# Designing a minibinder against a RelE/ParE family toxin

The target is a type II toxin-antitoxin system RelE/ParE family toxin from Rhodospirillales.

Target sequence: MRITFSPAAQTDLEEIGDAIASDNPSRAISFIQEIRQHCDAIVTAPRAAPERNDLAPGLRMLVHGNYLIFYRILDREIRIERVLHGARNILALLG

Starting binder: MIREELEKALDEFEEAAKKNPKLREAYYSAEDFYTELFEEADDDDDDDDSRYFFMRLLLSIARRLIRRAA

A model of the two together, with the target as the first chain:
Amino acid sequence: MRITFSPAAQTDLEEIGDAIASDNPSRAISFIQEIRQHCDAIVTAPRAAPERNDLAPGLRMLVHGNYLIFYRILDREIRIERVLHGARNILALLG
Amino acid sequence: MIREELEKALDEFEEAAKKNPKLREAYYSAEDFYTELFEEADDDDDDDDSRYFFMRLLLSIARRLIRRAA
Repeated sequence: MRITFSPAAQTDLEEIGDAIASDNPSRAISFIQEIRQHCDAIVTAPRAAPERNDLAPGLRMLVHGNYLIFYRILDREIRIERVLHGARNILALLG
Repeated sequence: MIREELEKALDEFEEAAKKNPKLREAYYSAEDFYTELFEEADDDDDDDDSRYFFMRLLLSIARRLIRRAA
């Protein structure tokens, strides 16, 4: 089972990385590294994270600091759908 | 191709970090992440989309930091 990033999640991480890099260069790099490690860990227990079917069917959510990692379990694939700051309007961004 | 671009960018980042102490910790972090990404190069399928994405992301951040220091 492999991890992939949706186009929206890729854009999310690019924007977050750029924002952090503006104020804290080393943290921008350590943050994307942490996200990768956290997402890789999903493979060991893909169904452990709570479902958020109230937001979208089959969507699961992980917390990473002030950010939320949203993913789905697909056939032989775990797809990261979004990475969003927890203070943002999640319903509007997922819609 | 992405490996060569990333290695070139890291060489440029190292030079920038010698001139700008604010970038030294960031350079060490980038070098560490680069090493991690390549240690996993032969573990998976021919196309590890996740690893490739993070190589591109690291490259993008490194280039941005180098440009700002210039």

All structures here are computed, and every effect comes from comparing predicted interfaces rather than from measurement.

Mutant 1. The binder gets leucine in place of Ser29, which rests on the target's Ile29 from helix 2, and asparagine in place of Asp47, a loop residue grazing the target's Arg2. Interaction with the target is predicted to be favoured, and this mutant becomes the baseline. Leu29 covers the target's Ser26 as well as Ile29, while Asn47 makes only glancing contacts. A greasy side chain plausibly suits Ile29 better than a hydroxyl does, though either mutation could be responsible.

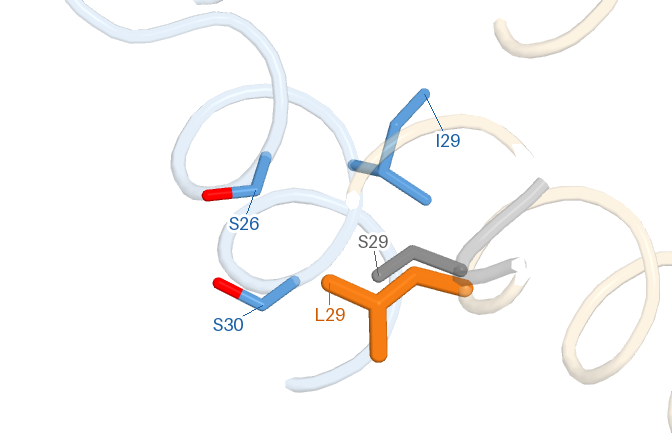
Leucine in place of Ser29 near the target's Ser26, Ile29 and Ser30, with the old side chain gray, the new one orange and target residues blue. Dashes in these pictures mark polar contacts in a single prediction; the text goes by what most predictions agree on, which may be fewer bonds.

Mutant 2. Helix 2 takes glutamate in place of Ala26, which sits against the target's Pro25, and isoleucine in place of Leu37, which lies along the target's Arg36. Against the baseline, the pair is predicted to make a far poorer binder. Both new residues keep those partners, but the binder's Leu23 and Glu25 lose the target's Pro25 and Ser26. A long, charged side chain at position 26 may prop this end of the helix away.

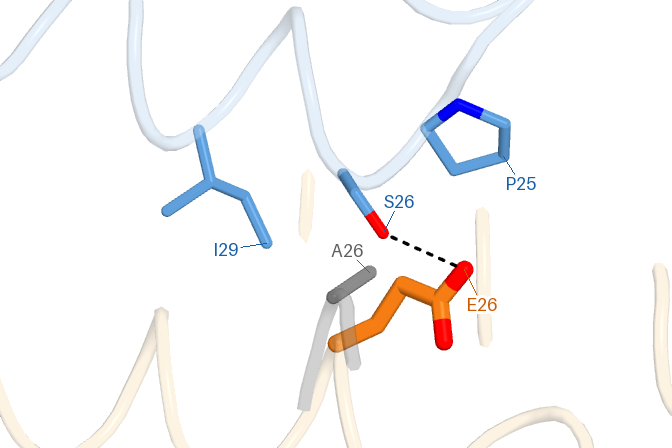
Glutamate in place of Ala26, with the target's Pro25, Ser26 and Ile29.

Mutant 3. Alanine goes in place of Glu15, which has no steady target contact, and leucine in place of Ile61, which meets the target's Ile29 and Ile32 from helix 3. This mutant is expected to bind about as well as the baseline, which stays. Leu61 adds the target's Gly17 and Ala28, while Ala15 remains out of contact. One medium hydrophobic side chain seems able to stand in for another here, but touching more neighbours brings no clear gain.

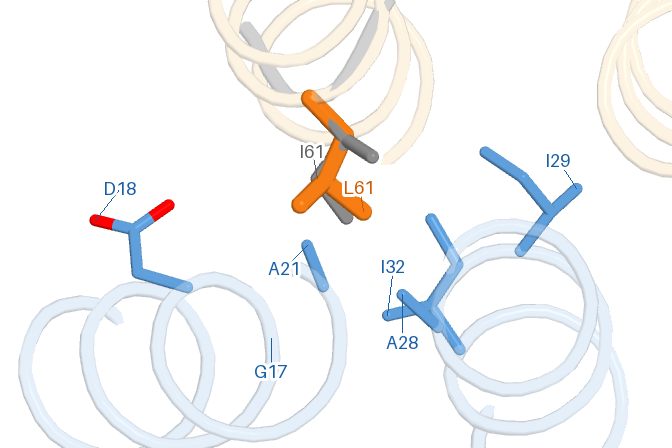
Leucine in place of Ile61 among the target's Gly17, Ala28, Ile29 and Ile32.

Mutant 4. Helix 3 receives asparagine in place of Leu58, which leans on the target's Ile29, and methionine in place of Arg64, which touches the target's Asp18 and hydrogen-bonds to its Ser22. In the model, interaction with the target is disfavoured. Asn58 scarcely reaches the target's Ile29 and Ile32, and Met64 lies against Asp18 and Ala21 without the hydrogen bond. Each swap appears to mismatch its surroundings, putting an amide by a greasy patch and a nonpolar chain by an acid.

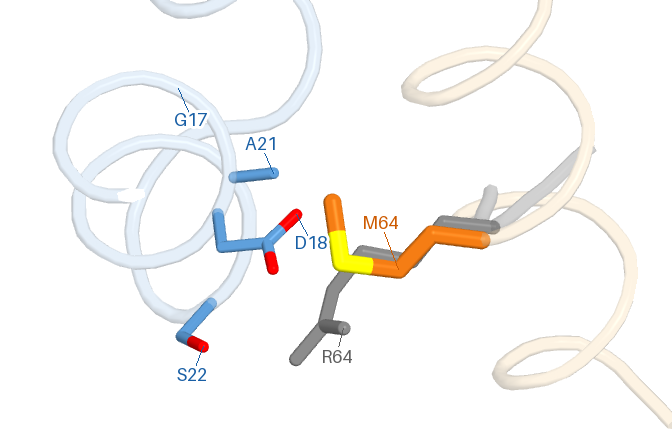
Methionine in place of Arg64, with the target's Asp18, Ala21 and Ser22.

Mutant 5. Next come phenylalanine in place of Leu23, which touches the target's Pro25, and proline in place of Ala30, which touches the target's Ile29. The prediction is a far poorer binder than the baseline. The model cannot place it on the target with confidence, so there are no contacts to read. Proline lacks the backbone NH that a helix needs and may distort helix 2, though the bulkier phenylalanine could also contribute.

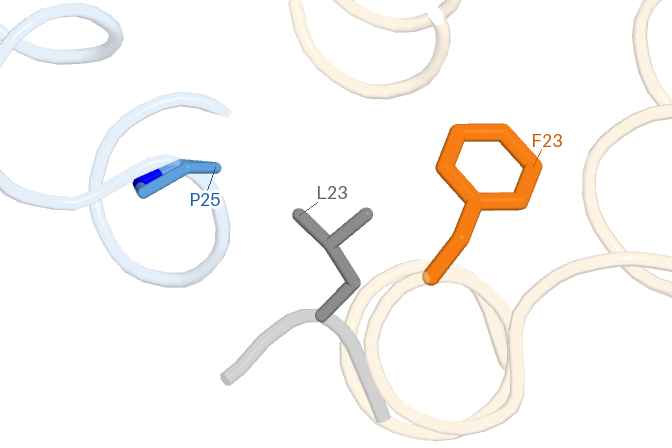
Phenylalanine in place of Leu23, with the target's Pro25.

Mutant 6. This one has aspartate in place of Ala26, next to the target's Pro25, and isoleucine in place of Phe54, whose ring on helix 3 meets the target's Phe5, Ile32 and Arg36. It is computed to be a much weaker binder than the baseline. Ile54 keeps the ring's partners, though perhaps less snugly. Asp26 hydrogen-bonds to the target's Ser26, yet the binder's Leu23 and Glu25 again lose their contacts, hinting that position 26 has little room.

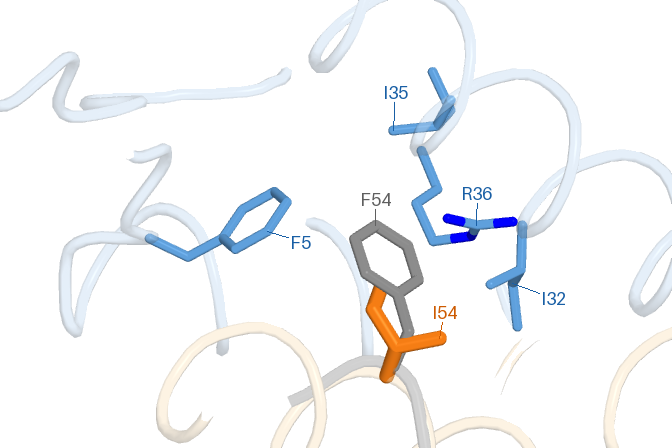
Isoleucine in place of Phe54, with the target's Phe5, Ile32 and Arg36.

Mutant 7. Helix 2 gets glutamine in place of Glu36 and aspartate in place of Glu40. Both glutamates form salt bridges with the target's Arg36, and Glu36 also hydrogen-bonds to the target's Gln33. Predicted interaction with the target is essentially unaffected, so the baseline stands. Gln36 keeps the hydrogen bond but gives up its salt bridge, while the binder's Asp40 still pairs with the arginine. That charge apparently does not need both acidic partners.

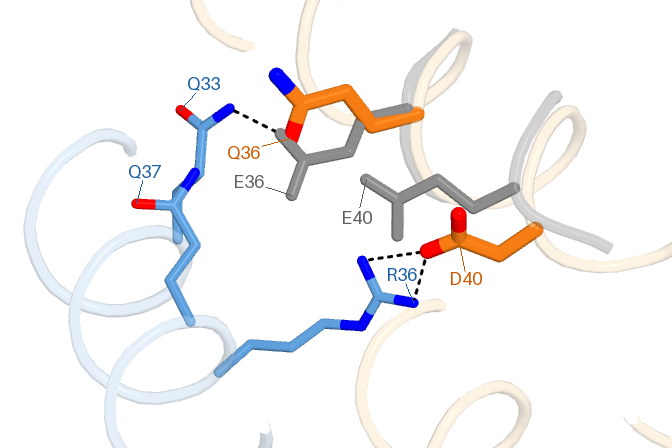
Glutamine in place of Glu36 and aspartate in place of Glu40, with the target's Gln33, Arg36 and Gln37.

Mutant 8. Also on helix 2, asparagine goes in place of Ala30, beside the target's Ile29, and aspartate in place of Phe33, which spreads over the target's Ile32, Gln33 and Arg36. Together they are predicted to leave a far poorer binder than the baseline. No reliable bound arrangement emerges. Both mutations put polar groups against the target's isoleucines, and burying aspartate's charge is probably costly, but their effects cannot be separated.

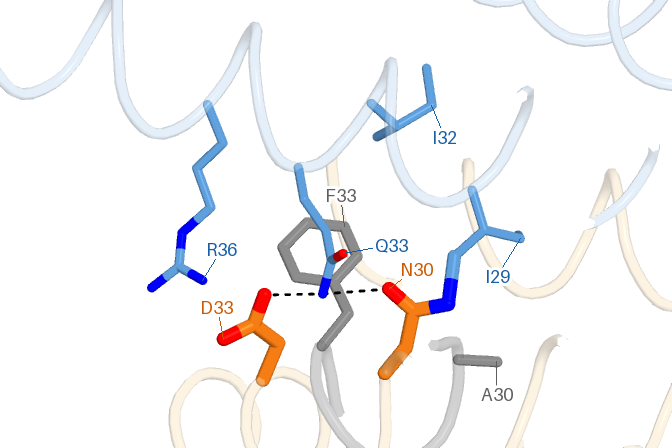
Aspartate in place of Phe33 and asparagine in place of Ala30, with the target's Ile29, Ile32, Gln33 and Arg36.

Mutant 9. The binder takes methionine in place of Glu36, the partner of the target's Gln33 and Arg36, and glutamate in place of Ile61, which sits on the target's Ile29 and Ile32. The result is a weaker predicted binder than the baseline. Met36 makes neither the hydrogen bond nor the salt bridge, and Glu61 leaves both isoleucines for the target's Gly17. A new salt bridge from the binder's Arg68 to the target's Asp18 apparently cannot make up for these losses.

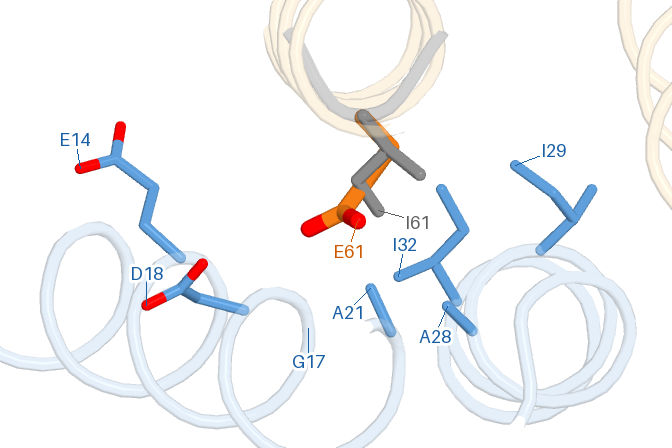
Glutamate in place of Ile61, with the target's Gly17, Asp18, Ile29 and Ile32.

Mutant 10. Here the mutations are methionine in place of Ala26, against the target's Pro25, and alanine in place of Ser50, which brushes the target's Ile3, Phe5 and Asp40 from helix 3. Interaction is predicted to be strongly disfavoured. Ala50 settles on the target's Ile3 and Phe5, and Met26 on its Pro25 and Ser26, but the binder's Leu23 and Glu25 come away once more. Methionine is uncharged, so size looks like the shared problem at position 26.

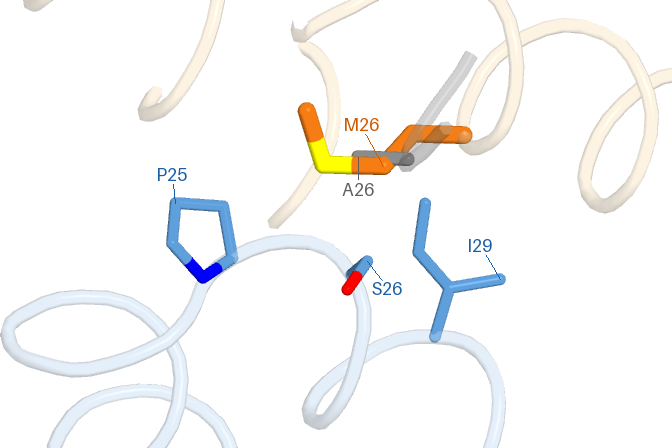
Methionine in place of Ala26, with the target's Pro25, Ser26 and Ile29.

Mutant 11. This mutant carries asparagine in place of Phe33 and arginine in place of Phe54, rings that both contact the target's Ile32 and Arg36. Against the baseline, it is modelled as a poorer binder. Asn33 no longer reaches the target's Arg36, while Arg54 loses the target's Phe5 and brings a positive charge close to Arg36. The binder's Glu36 also loses its salt bridge. Reduced hydrophobic cover and charge repulsion are both plausible causes.

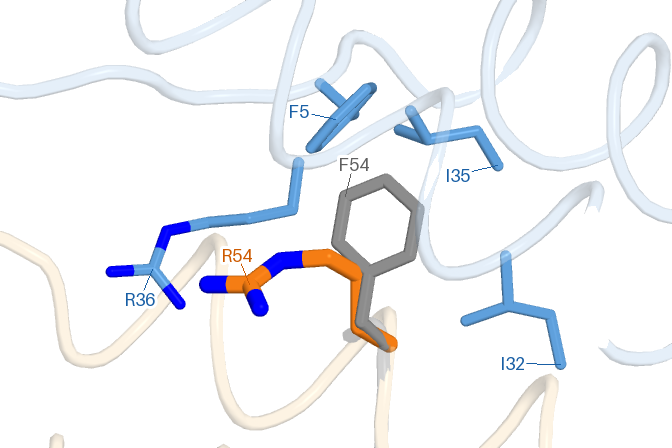
Arginine in place of Phe54, with the target's Phe5, Ile32, Ile35 and Arg36.

Mutant 12. Helix 3 gets isoleucine in place of Ala62, which has no steady target contact, and isoleucine in place of Leu65, which rests on the target's Pro25. This is predicted to be a stronger binder, and it becomes the baseline with both mutations. Ile62 stays clear of the target, Ile65 keeps Pro25, and the binder's Ile61 trades the target's Ile29 for Gly17. The contacts do not explain the gain, though a subtle repacking of the helix is possible.

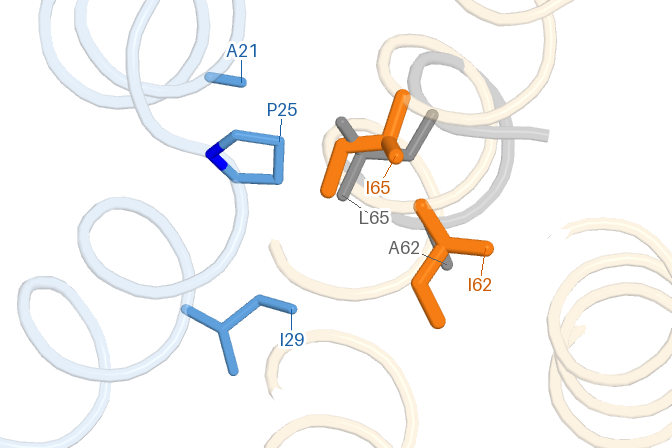
Isoleucine in place of both Leu65 and Ala62, with the target's Ala21, Pro25 and Ile29.

Mutant 13. Alanine goes in place of Ser50, now against the target's Phe5, and leucine in place of Ile61, now against the target's Gly17 and Ile32. Computed interaction with the target is about the same, and neither mutation is kept. Ala50 holds on to Phe5, and Leu61 adds the target's Ala28. The apparent tolerance for Ala50 points to Met26 as the trouble in mutant 10, although the baseline has changed since then.

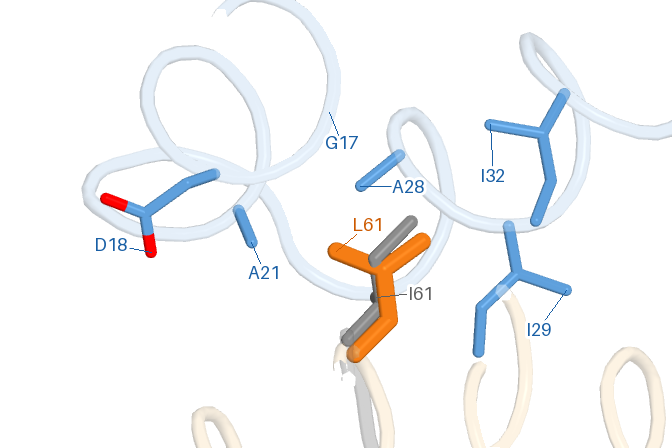
Leucine in place of Ile61, with the target's Gly17, Ala28 and Ile32.

Mutant 14. Lysine in place of Glu40, which is salt-bridged to the target's Arg36, joins leucine in place of Ile61, beside the target's Gly17 and Ile32. Against the baseline, predicted binding is essentially unchanged, so the baseline stays. Lys40 makes no steady target contact, and Leu61 again adds the target's Ala28. Even a charge reversal seems tolerated at position 40, perhaps because lysine can swing into solvent while the binder's Glu36 still pairs with the arginine.

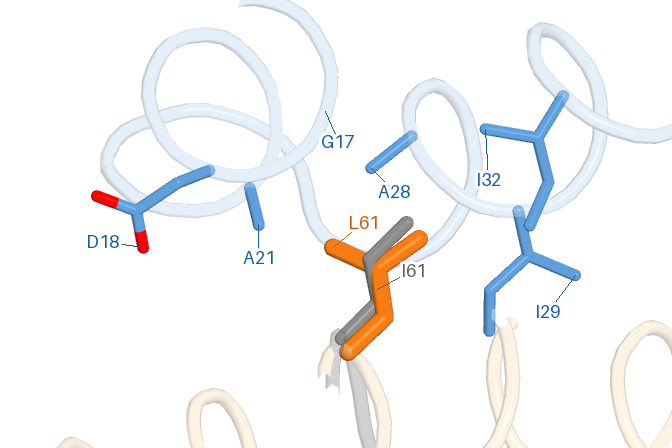
Leucine in place of Ile61, with the target's Gly17, Ala21, Ala28 and Ile32.

Mutant 15. The binder gets lysine in place of Glu25, which touches the target's Ser26, and asparagine in place of Ile65, which touches the target's Pro25. This mutant is expected to bind more weakly than the baseline. Both new residues keep those partners, but the binder's Leu23 loses Pro25. The nonpolar proline ring probably prefers a hydrocarbon neighbour to an amide, though the charge reversal at position 25 may also matter.

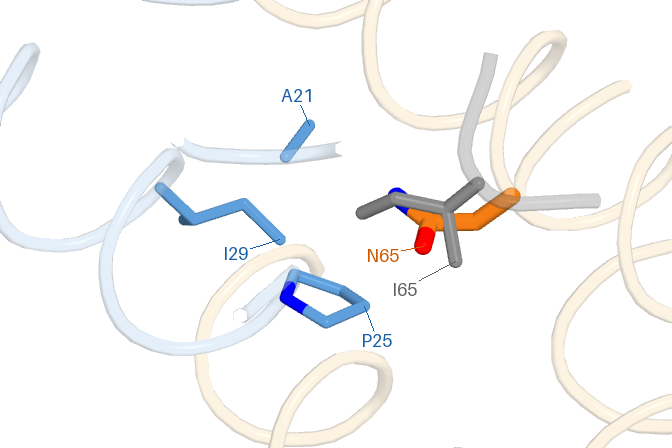
Asparagine in place of Ile65, with the target's Ala21, Pro25 and Ile29.

Mutant 16. Tyrosine goes in place of Leu37, along the target's Arg36, and methionine in place of Ile61, against the target's Gly17 and Ile32. The model has interaction with the target disfavoured. Tyr37 stays on Arg36, and Met61 touches the same residues as leucine did. Elsewhere, the binder's Glu40 loses its salt bridge, its Phe54 loses the target's Ile32 and its Leu23 loses the target's Pro25. Such scattered losses suggest that one or both new side chains shift the fit.

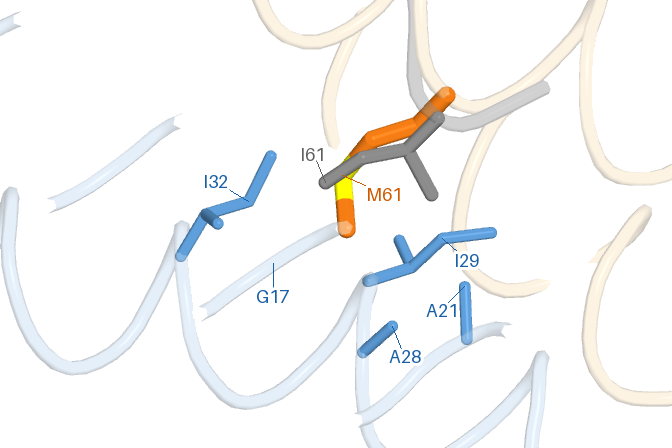
Methionine in place of Ile61, with the target's Gly17, Ala28 and Ile32.

Mutant 17. Alanine goes in place of Phe13, which reaches the target's Ile29 from helix 1, and lysine in place of Ala26, which touches the target's Pro25 and makes a backbone hydrogen bond to its Ser26. The pair is predicted to leave a poorer binder than the baseline. Ala13 falls out of contact, Lys26 keeps only Pro25, and the binder's Leu23 and Glu25 lose their partners again. Crowding at position 26 fits the pattern, though removing the ring may add to the cost.

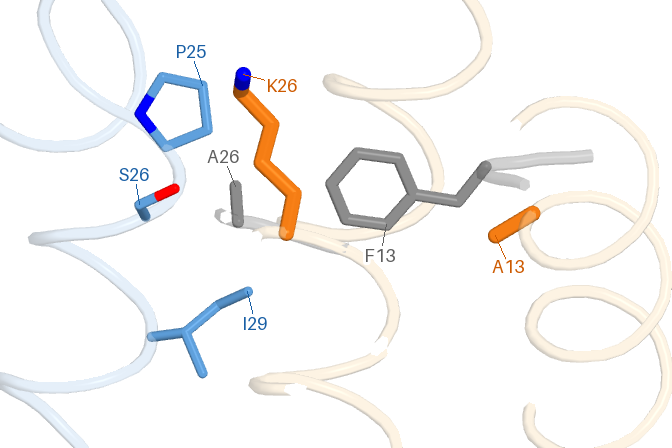
Lysine in place of Ala26 and alanine in place of Phe13, with the target's Pro25, Ser26 and Ile29.

The best design overall is mutant 12, which carries Leu29, Asn47, Ile62 and Ile65. It has a confidently modelled interface and is predicted to bind better than the starting design.

Final binder: MIREELEKALDEFEEAAKKNPKLREAYYLAEDFYTELFEEADDDDDNDDSRYFFMRLLLSIIRRIIRRAA

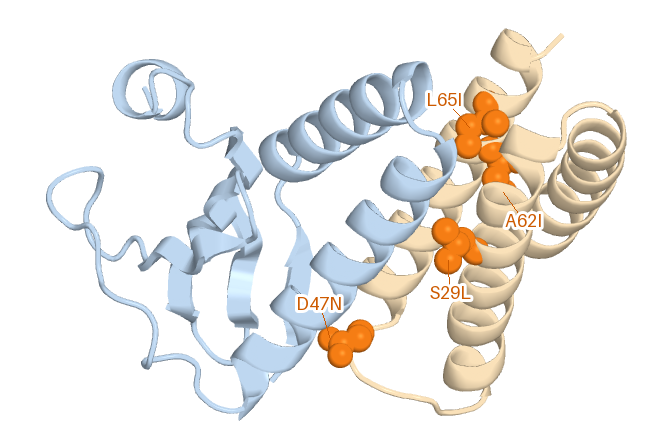
The whole final complex, with the target pale blue, the binder pale orange and side chains that differ from the start as orange spheres.

So what does this target want? Mutations always came in pairs, so lessons about single positions are inferences. The predictions favor a hydrophobic face over the target's Phe5, Leu13, Ile29 and Ile32. The binder supplies it with phenylalanine at 13, 33 and 54, leucine at 29 and 58, and isoleucine or leucine at 61, alongside the untested Phe53 and Leu57. Every mutant that put a polar or charged side chain at 30, 33, 54, 58 or 61 fared worse.

Around the target's Pro25 and Ser26, the predictions favor a close approach, with alanine at binder position 26 flanked by nonpolar Leu23 and Ile65. Each larger residue tried at 26, whether acidic, basic or neutral, came with lost neighbouring contacts and weaker predicted binding.

At the rim, they favor a hydrogen-bonding glutamate or glutamine at binder position 36 for the target's Gln33, leucine at 37, and arginine at 64 near the target's Asp18. Binder positions 40 and 50 look more forgiving. The things to avoid are bulk at 26, proline within helix 2, polar groups in the hydrophobic face, and a positive charge at 54 beside the target's Arg36.